The target was bacterial phosphopantetheine adenylyltransferase, an enzyme of coenzyme A biosynthesis. Its site combined the exposed edge of a β-sheet with neighbouring helices and loops, and the binder was a 74-residue minibinder whose third strand paired with that edge. Every structure and every effect on binding described here was computed, not measured.

Target sequence: MKKKAVYAGTFDPFTNGHDDILKRALNLFDEVTVLVAVSPSKTPLFSAEQRVKMLEEHFKDDTQVRVDSWSGLLVDYAKKNNINTIIRGLRPTGDFEVEFQMASMNNKLYPEIETVFLMTEGQNYYISSSLIKEIYKHDGDVSEFVPAVINKWLVKA

Starting binder sequence: GEQEELKKELLEKYKKKKAKVEFGRKGDDVVLKINVPKSPDISDPKNIVRITFYLPEKNAVDLLKMLIEFVEKN

Predicted structure:
Amino acid sequence: MKKKAVYAGTFDPFTNGHDDILKRALNLFDEVTVLVAVSPSKTPLFSAEQRVKMLEEHFKDDTQVRVDSWSGLLVDYAKKNNINTIIRGLRPTGDFEVEFQMASMNNKLYPEIETVFLMTEGQNYYISSSLIKEIYKHDGDVSEFVPAVINKWLVKA
Amino acid sequence: GEQEELKKELLEKYKKKKAKVEFGRKGDDVVLKINVPKSPDISDPKNIVRITFYLPEKNAVDLLKMLIEFVEKN
Repeated sequence: MKKKAVYAGTFDPFTNGHDDILKRALNLFDEVTVLVAVSPSKTPLFSAEQRVKMLEEHFKDDTQVRVDSWSGLLVDYAKKNNINTIIRGLRPTGDFEVEFQMASMNNKLYPEIETVFLMTEGQNYYISSSLIKEIYKHDGDVSEFVPAVINKWLVKA
Repeated sequence: GEQEELKKELLEKYKKKKAKVEFGRKGDDVVLKINVPKSPDISDPKNIVRITFYLPEKNAVDLLKMLIEFVEKN
């Protein structure tokens, strides 16, 4: 049976930290859906459509990767697509209490769900989308912190 | 070493919460599985919250410390 997982996030933008987590996930699962979360309460740098397009370009040669977007509950997406594993990235500065609470609530809503936490490795664990947006808005060079495709989109914008 | 001491401490803390905790390895990762019962009837797998951590060996001590602090706080 094909092992499937979903890796959801705002990905605005997708960073080298996100990419490291995904690459580690691909060693554990046969298929991983990179799921762009659409949130009406946020003002994104890129639209959900743009974020999907840049991720599709970045992963164009990765047959294990699917890219999609979703505006509802993550567990509803997982249930609809026969996915029983949610991948979460952990950073040393992350809030474990919030992450554990989310995992427990997801299990209550979808009892077959399992949550897998992967820690960001090396120098990339400091990288957050918020930090990238801050540097970018002050005309800083962010090319070291994001995949090349994402940097190309940032330079055009 | 320090990693093994932290593993023992974490196991003791989760034992008080009646959670089953298992350590393993996959490649260069320390693997930590936590099974937390939601109700006394654990015969139904749906009554168990399943969480797995893949901790890179070089970061395992830092993450174990964070988990211990979380368990102590909650």

Each mutant was compared with the reference, the best design up to that point, which at first was the starting binder.

The first mutant carried p.Phe70Asp in the binder's second helix, where the phenylalanine had rested against target Phe96, Glu97 and Phe100. It ranked level with the reference and was not kept. The aspartate still touched Phe96 but brought its negative charge close to Glu97. Such an exchange looked unfavourable, and the contacts did not explain why it was tolerated.

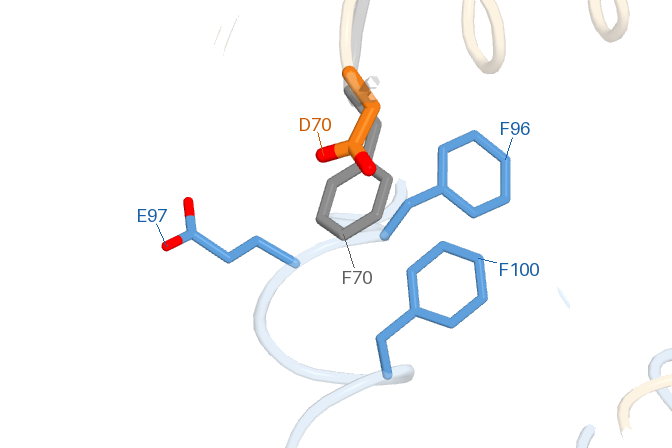
The p.Phe70Asp edit, with the old side chain in gray, the new one in orange, and target Phe96, Glu97 and Phe100 in blue. Here and below, any dashes link polar atoms that lie close in one sampled model; only those that persist from model to model count as bonds in the text.

In the first strand, p.Lys26Leu replaced a lysine that lay against target Leu28. The ranking stayed about the same, and the lysine remained. Leucine only grazed Leu28, so its greater hydrophobicity probably buried little extra surface.

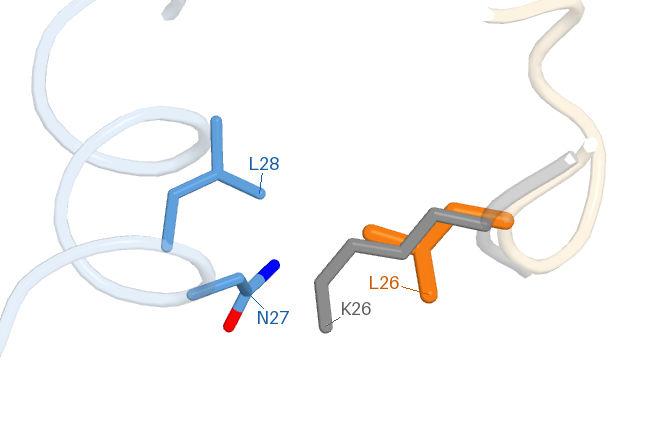
The p.Lys26Leu edit beside target Asn27 and Leu28.

The edit p.Phe53Val removed a third-strand ring that had touched target Leu90 and Phe117. It was expected neither to help nor to hurt, and was set aside. Valine contacted target Phe117 and Met119, while binder Ile34, Leu55 and Leu63 gained contacts with target Phe100, Met119 and Pro92, respectively. This repacking may have offset the missing ring and other losses, including a backbone hydrogen bond from binder Tyr54 to target Arg24.

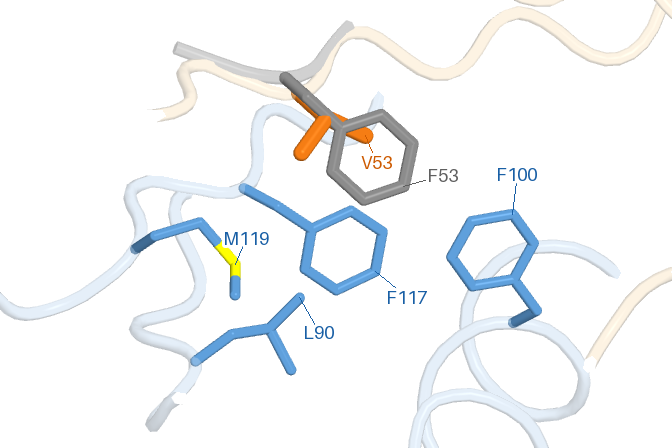
The p.Phe53Val edit among target Leu90, Phe100, Phe117 and Met119.

Further along that strand, p.Pro56Thr changed a proline in contact with target Arg24, Met119 and Glu121. The mutant ranked alongside the reference, which stood. Threonine retained only the Glu121 contact, suggesting that the other two had contributed little.

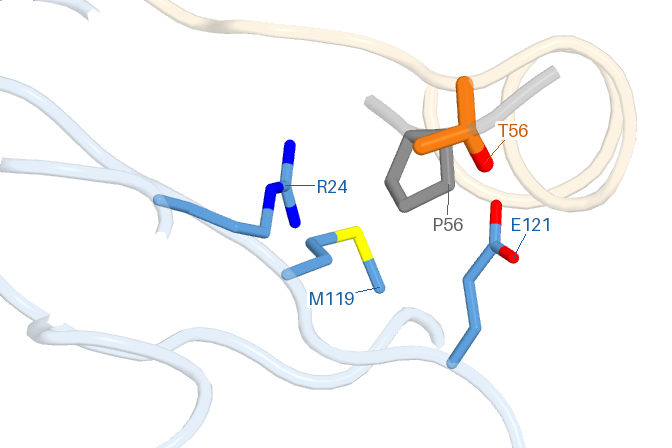
The p.Pro56Thr edit near target Arg24, Met119 and Glu121.

Next came p.Lys38Ile, at a binder loop position where lysine had formed a hydrogen bond to target Asn107. The edit was predicted to stabilize the complex greatly, and this mutant became the reference. Isoleucine settled against Phe100, Ser104 and Lys108 on a target helix, and the backbones of binder Pro45 and Lys46 now formed hydrogen bonds to Asn107. A compact nonpolar side chain probably covered this helix face better than a flexible charged one, without leaving Asn107 short of partners. The gains apparently outweighed a few losses, among them the hydrogen bond between binder Thr52 and target Glu114.

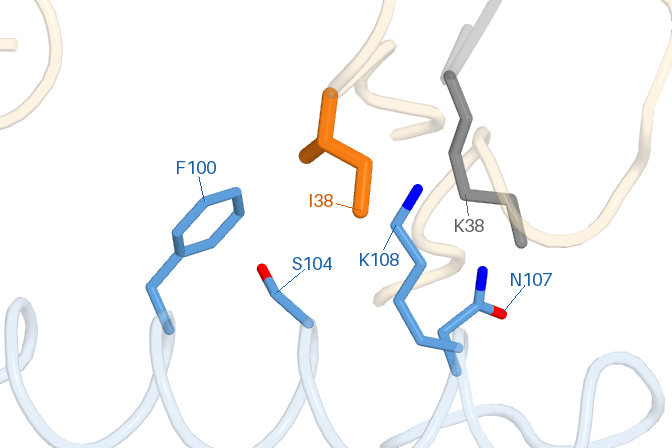
The p.Lys38Ile edit with target Phe100, Ser104, Asn107 and Lys108.

With binder Ile38 in place, p.Met66Val shortened a second-helix residue that had reached target Phe96. This mutant ranked lower and was dropped. Valine made no lasting contact with the target, and Ile38 lost touch with target Ser104. Methionine's length was probably needed to span the gap, and valine's β-branching is also less suited to a helix.

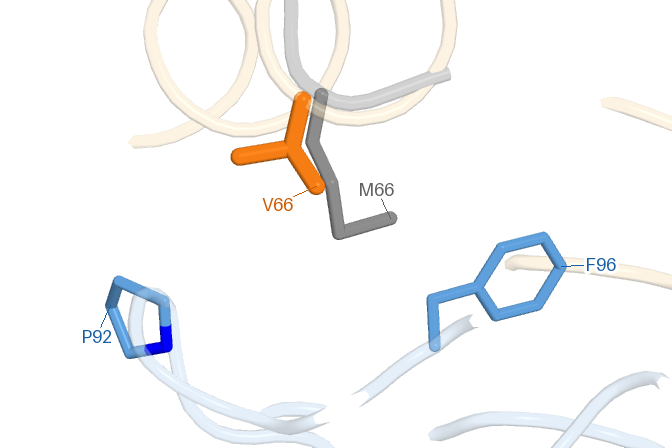
The p.Met66Val edit near target Pro92 and Phe96.

The loop edit p.Lys46Gln replaced a lysine that leaned on target Lys108 and Pro111 and bonded through its backbone to target Asn107. It was expected to hurt, so the lysine stayed. Glutamine preserved all three contacts, leaving no local explanation. The only loss was between binder Ile38 and target Ser104, which might have reflected a small shift of the loop.

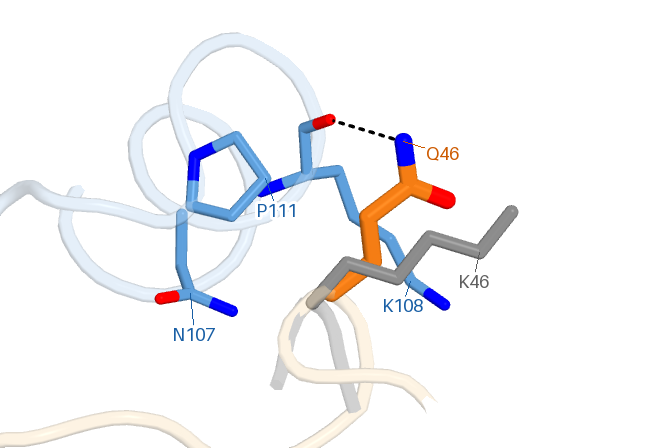
The p.Lys46Gln edit beside target Asn107, Lys108 and Pro111.

One position along, p.Asn47Trp exchanged an asparagine that was hydrogen-bonded to target Lys108. The prediction was a destabilized complex, and the edit was discarded. Tryptophan lay against Lys108 without the hydrogen bond, while binder Ile38 and Pro56 parted from target Ser104 and Met119, respectively. The bulky ring probably made a poor substitute for a small polar partner and may have disturbed how the binder sat.

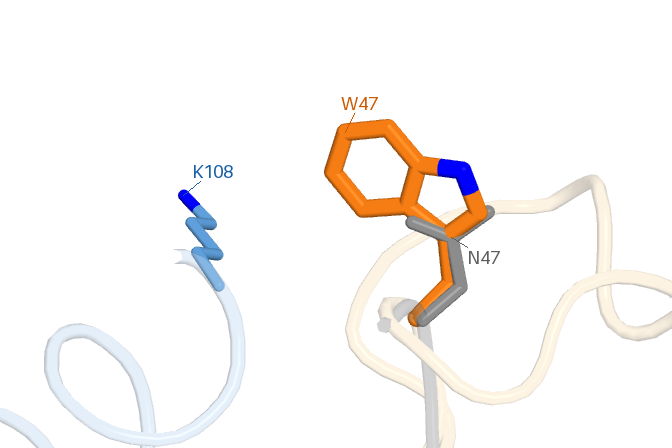
The p.Asn47Trp edit next to target Lys108.

The following mutant, p.Lys46Ala, cut back the binder lysine that met target Asn107, Lys108 and Pro111. Its rank was essentially unchanged, and the reference held. Alanine kept the backbone hydrogen bond to Asn107 and the Pro111 contact but no longer reached Lys108. Neither the charge nor the length of the lysine therefore seemed essential.

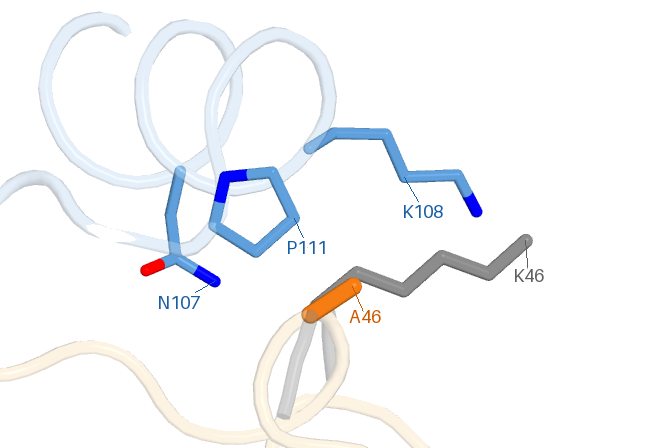
The p.Lys46Ala edit with target Asn107, Lys108 and Pro111.

In the third strand, p.Thr52His altered a residue whose backbone paired with target Thr115 and Phe117. No appreciable change in stability was predicted, and threonine was retained. Histidine maintained the pairing and added a contact with target Val116, while binder Arg50 traded a hydrogen bond to target Asn107 for one to the backbone of target Glu112. The position appeared to contribute mainly through its main chain.

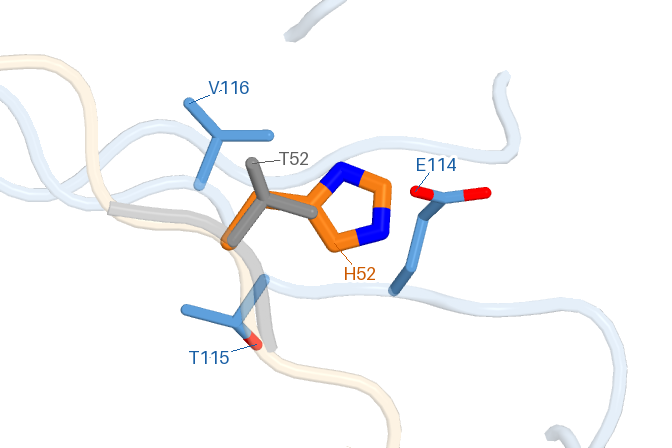
The p.Thr52His edit alongside target Glu114, Thr115 and Val116.

The adjacent edit, p.Ile51Met, replaced an isoleucine that touched target Phe100 and Phe117. The mutant ranked higher and took over as the reference. Methionine held both contacts and extended to target Phe96, and binder Met66 gained a contact with target Leu90, although binder Arg50 lost its hydrogen bond to target Asn107. A longer, unbranched side chain with a polarizable sulfur probably fitted the three aromatic rings more fully.

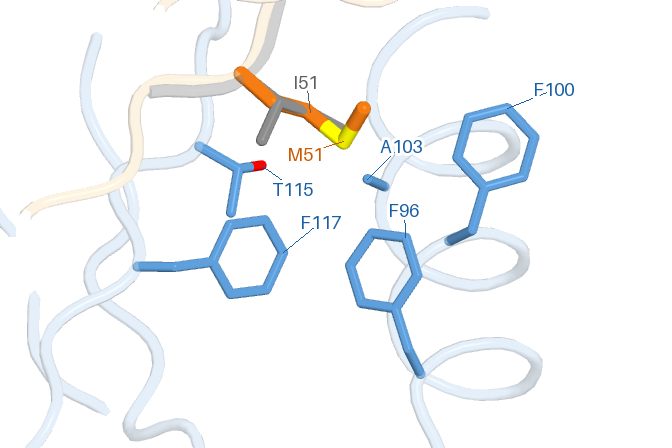
The p.Ile51Met edit among target Phe96, Phe100, Ala103, Thr115 and Phe117.

On the binder now carrying Ile38 and Met51, p.Phe53Ile replaced the ring that sat against target Leu90, Phe96 and Phe117. It was predicted to destabilize the complex severely and was rejected. Isoleucine still touched both phenylalanines, but neither it nor binder Leu63 reached Leu90, and a new salt bridge from binder Lys73 to target Glu97 did not compensate. Losing Leu90 could not be the whole reason, because valine had also lost it and been tolerated. That earlier mutant had a different background and gained nonpolar contacts elsewhere, so the absence of such repacking here may have made the difference.

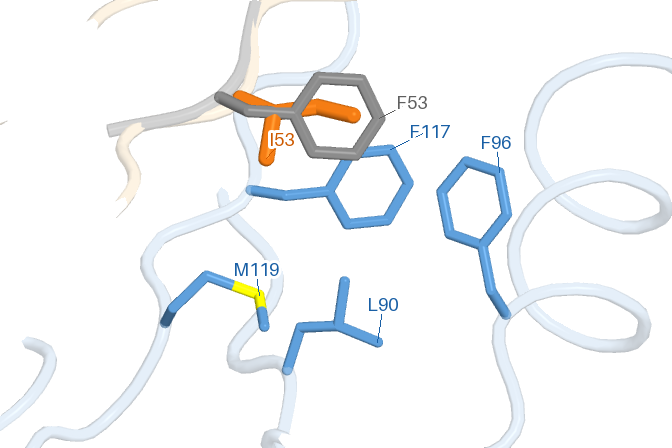
The p.Phe53Ile edit among target Leu90, Phe96, Phe117 and Met119.

The edit p.Lys58Glu reversed the charge of a second-helix residue lying against target Glu121. The two designs ranked about equally, and the lysine stayed. Glutamate formed a hydrogen bond to the backbone of target Gly122, and binder Arg50 regained its bond to target Asn107. These may have balanced the loss of a positive charge near Glu121.

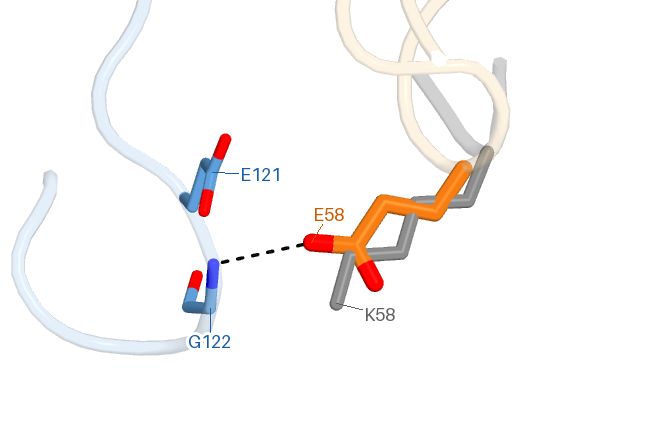
The p.Lys58Glu edit beside target Glu121 and Gly122.

With p.Lys46Tyr, an aromatic ring took the place of the loop lysine that contacted target Asn107, Lys108 and Pro111. The result ranked lower than the reference and went no further. Tyrosine kept the backbone bond to Asn107 and the Pro111 contact, but not the one with Lys108. Binder Ile38 also came away from target Phe100 and Ser104, and binder Pro45 lost its backbone bond to Asn107. Since alanine had given up Lys108 without penalty, the likelier cause was disturbed packing at Ile38, also seen with glutamine.

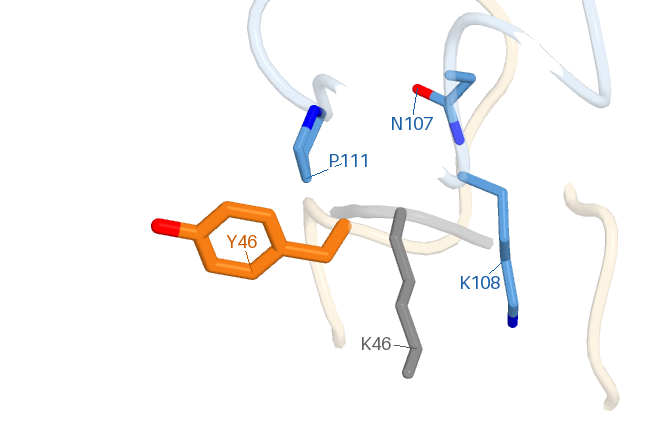
The p.Lys46Tyr edit near target Asn107, Lys108 and Pro111.

Back in the third strand, p.Leu55Ala trimmed a leucine that had no persistent contact with the target. This edit was expected to help, and it was carried into the reference. Both the alanine and binder Met66 now touched target Met119, whereas binder Pro56 lost that contact and binder Leu63 left target Leu90. The smaller side chain may have let the strand and helix settle around Met119, though the mix of gains and losses left the cause uncertain.

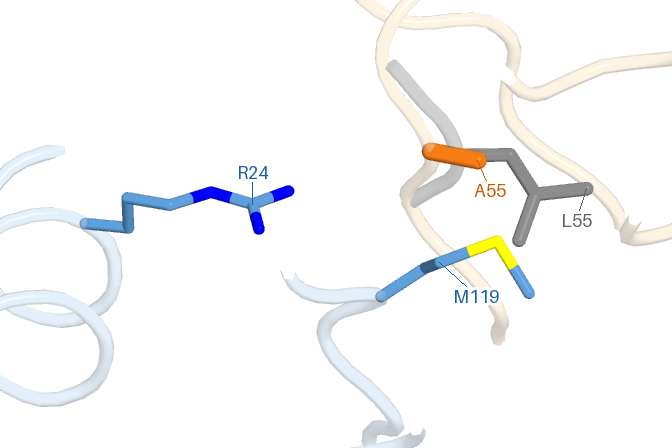
The p.Leu55Ala edit with target Arg24 and Met119.

The mutant p.Pro45Lys changed a loop proline that rested on target Pro111 and made a backbone hydrogen bond to target Asn107. Predicted stability hardly moved, so the proline was kept. Lysine preserved the hydrogen bond and swapped the Pro111 contact for a salt bridge with target Glu112. Surface salt bridges compete with water, and this one probably just repaid the lost packing and rigidity.

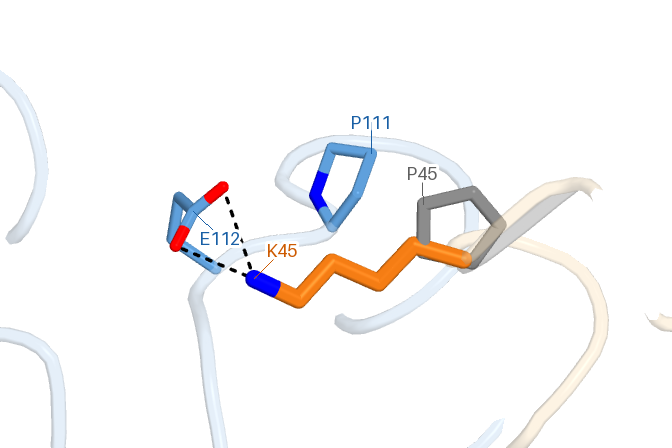
The p.Pro45Lys edit beside target Pro111 and Glu112.

The edit p.Ile38Leu substituted an isomer for the loop isoleucine that covered target Phe100, Ser104 and Lys108. It ranked on a par with the reference, which retained isoleucine. Leucine touched the same three residues, suggesting that nonpolar bulk mattered more here than the position of the branch.

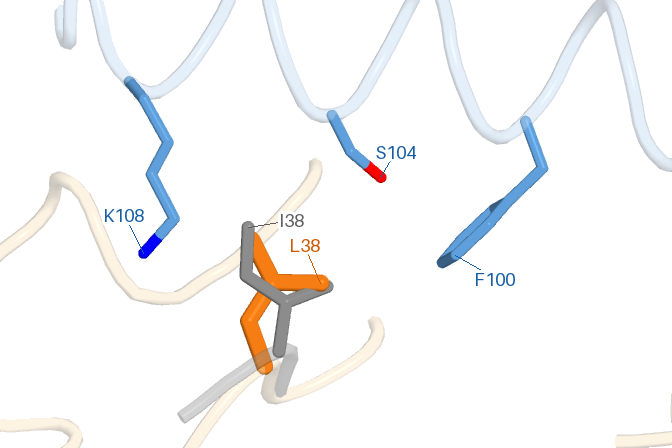
The p.Ile38Leu edit with target Phe100, Ser104 and Lys108.

At the binder's amino terminus, p.Gly1Ser replaced a glycine that made no sustained contact with the target. The ranking was much the same, and the edit was not adopted. Serine did not engage the target either, presumably because it lay too far from the interface.

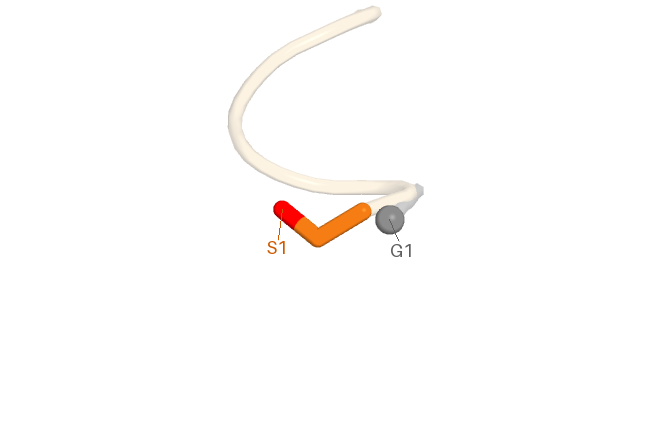
The p.Gly1Ser edit, with no target residue near enough to be drawn.

The best design overall combined p.Lys38Ile, p.Ile51Met and p.Leu55Ala. It ranked far higher than the starting binder, and its interface was predicted with confidence.

Final binder sequence: GEQEELKKELLEKYKKKKAKVEFGRKGDDVVLKINVPISPDISDPKNIVRMTFYAPEKNAVDLLKMLIEFVEKN

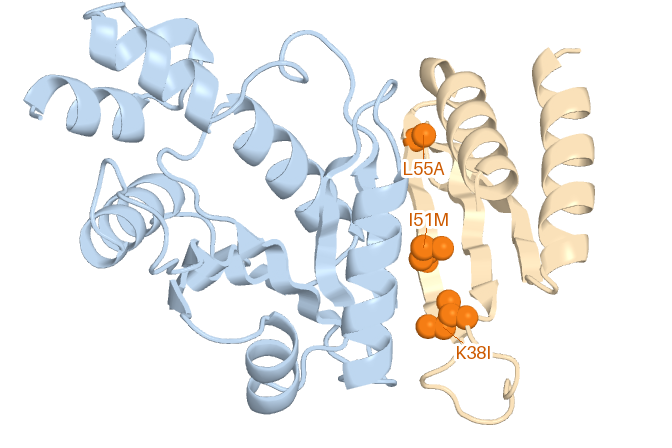
The whole final complex, with the target in pale blue, the binder in pale orange and the side chains that differ from the start as orange spheres.

Overall, the predictions favored a binder that extended the target's sheet and placed well-fitted nonpolar side chains beside it. Binder Arg50, Thr52 and Tyr54 supplied the backbone pairing with target Thr115, Phe117 and Met119. The target patch formed by Leu90, Phe96, Phe100 and Phe117 was best served by a flexible methionine at binder position 51, a long side chain at 66 and, at least once Met51 was present, phenylalanine at 53. A small residue was favored at binder position 55, beside target Met119. The largest predicted gain came from an aliphatic side chain at binder position 38, where isoleucine and leucine served about equally against the target helix.

The predictions argued against valine at binder position 66, isoleucine at 53, tryptophan in place of the hydrogen-bonding Asn47, and glutamine or tyrosine at 46. All but the edit at 53 coincided with reduced packing of binder Ile38. Changes of charge at binder positions 26, 45, 58 and 70 made little difference, so in these models the fit of nonpolar side chains counted for more than added charge pairs.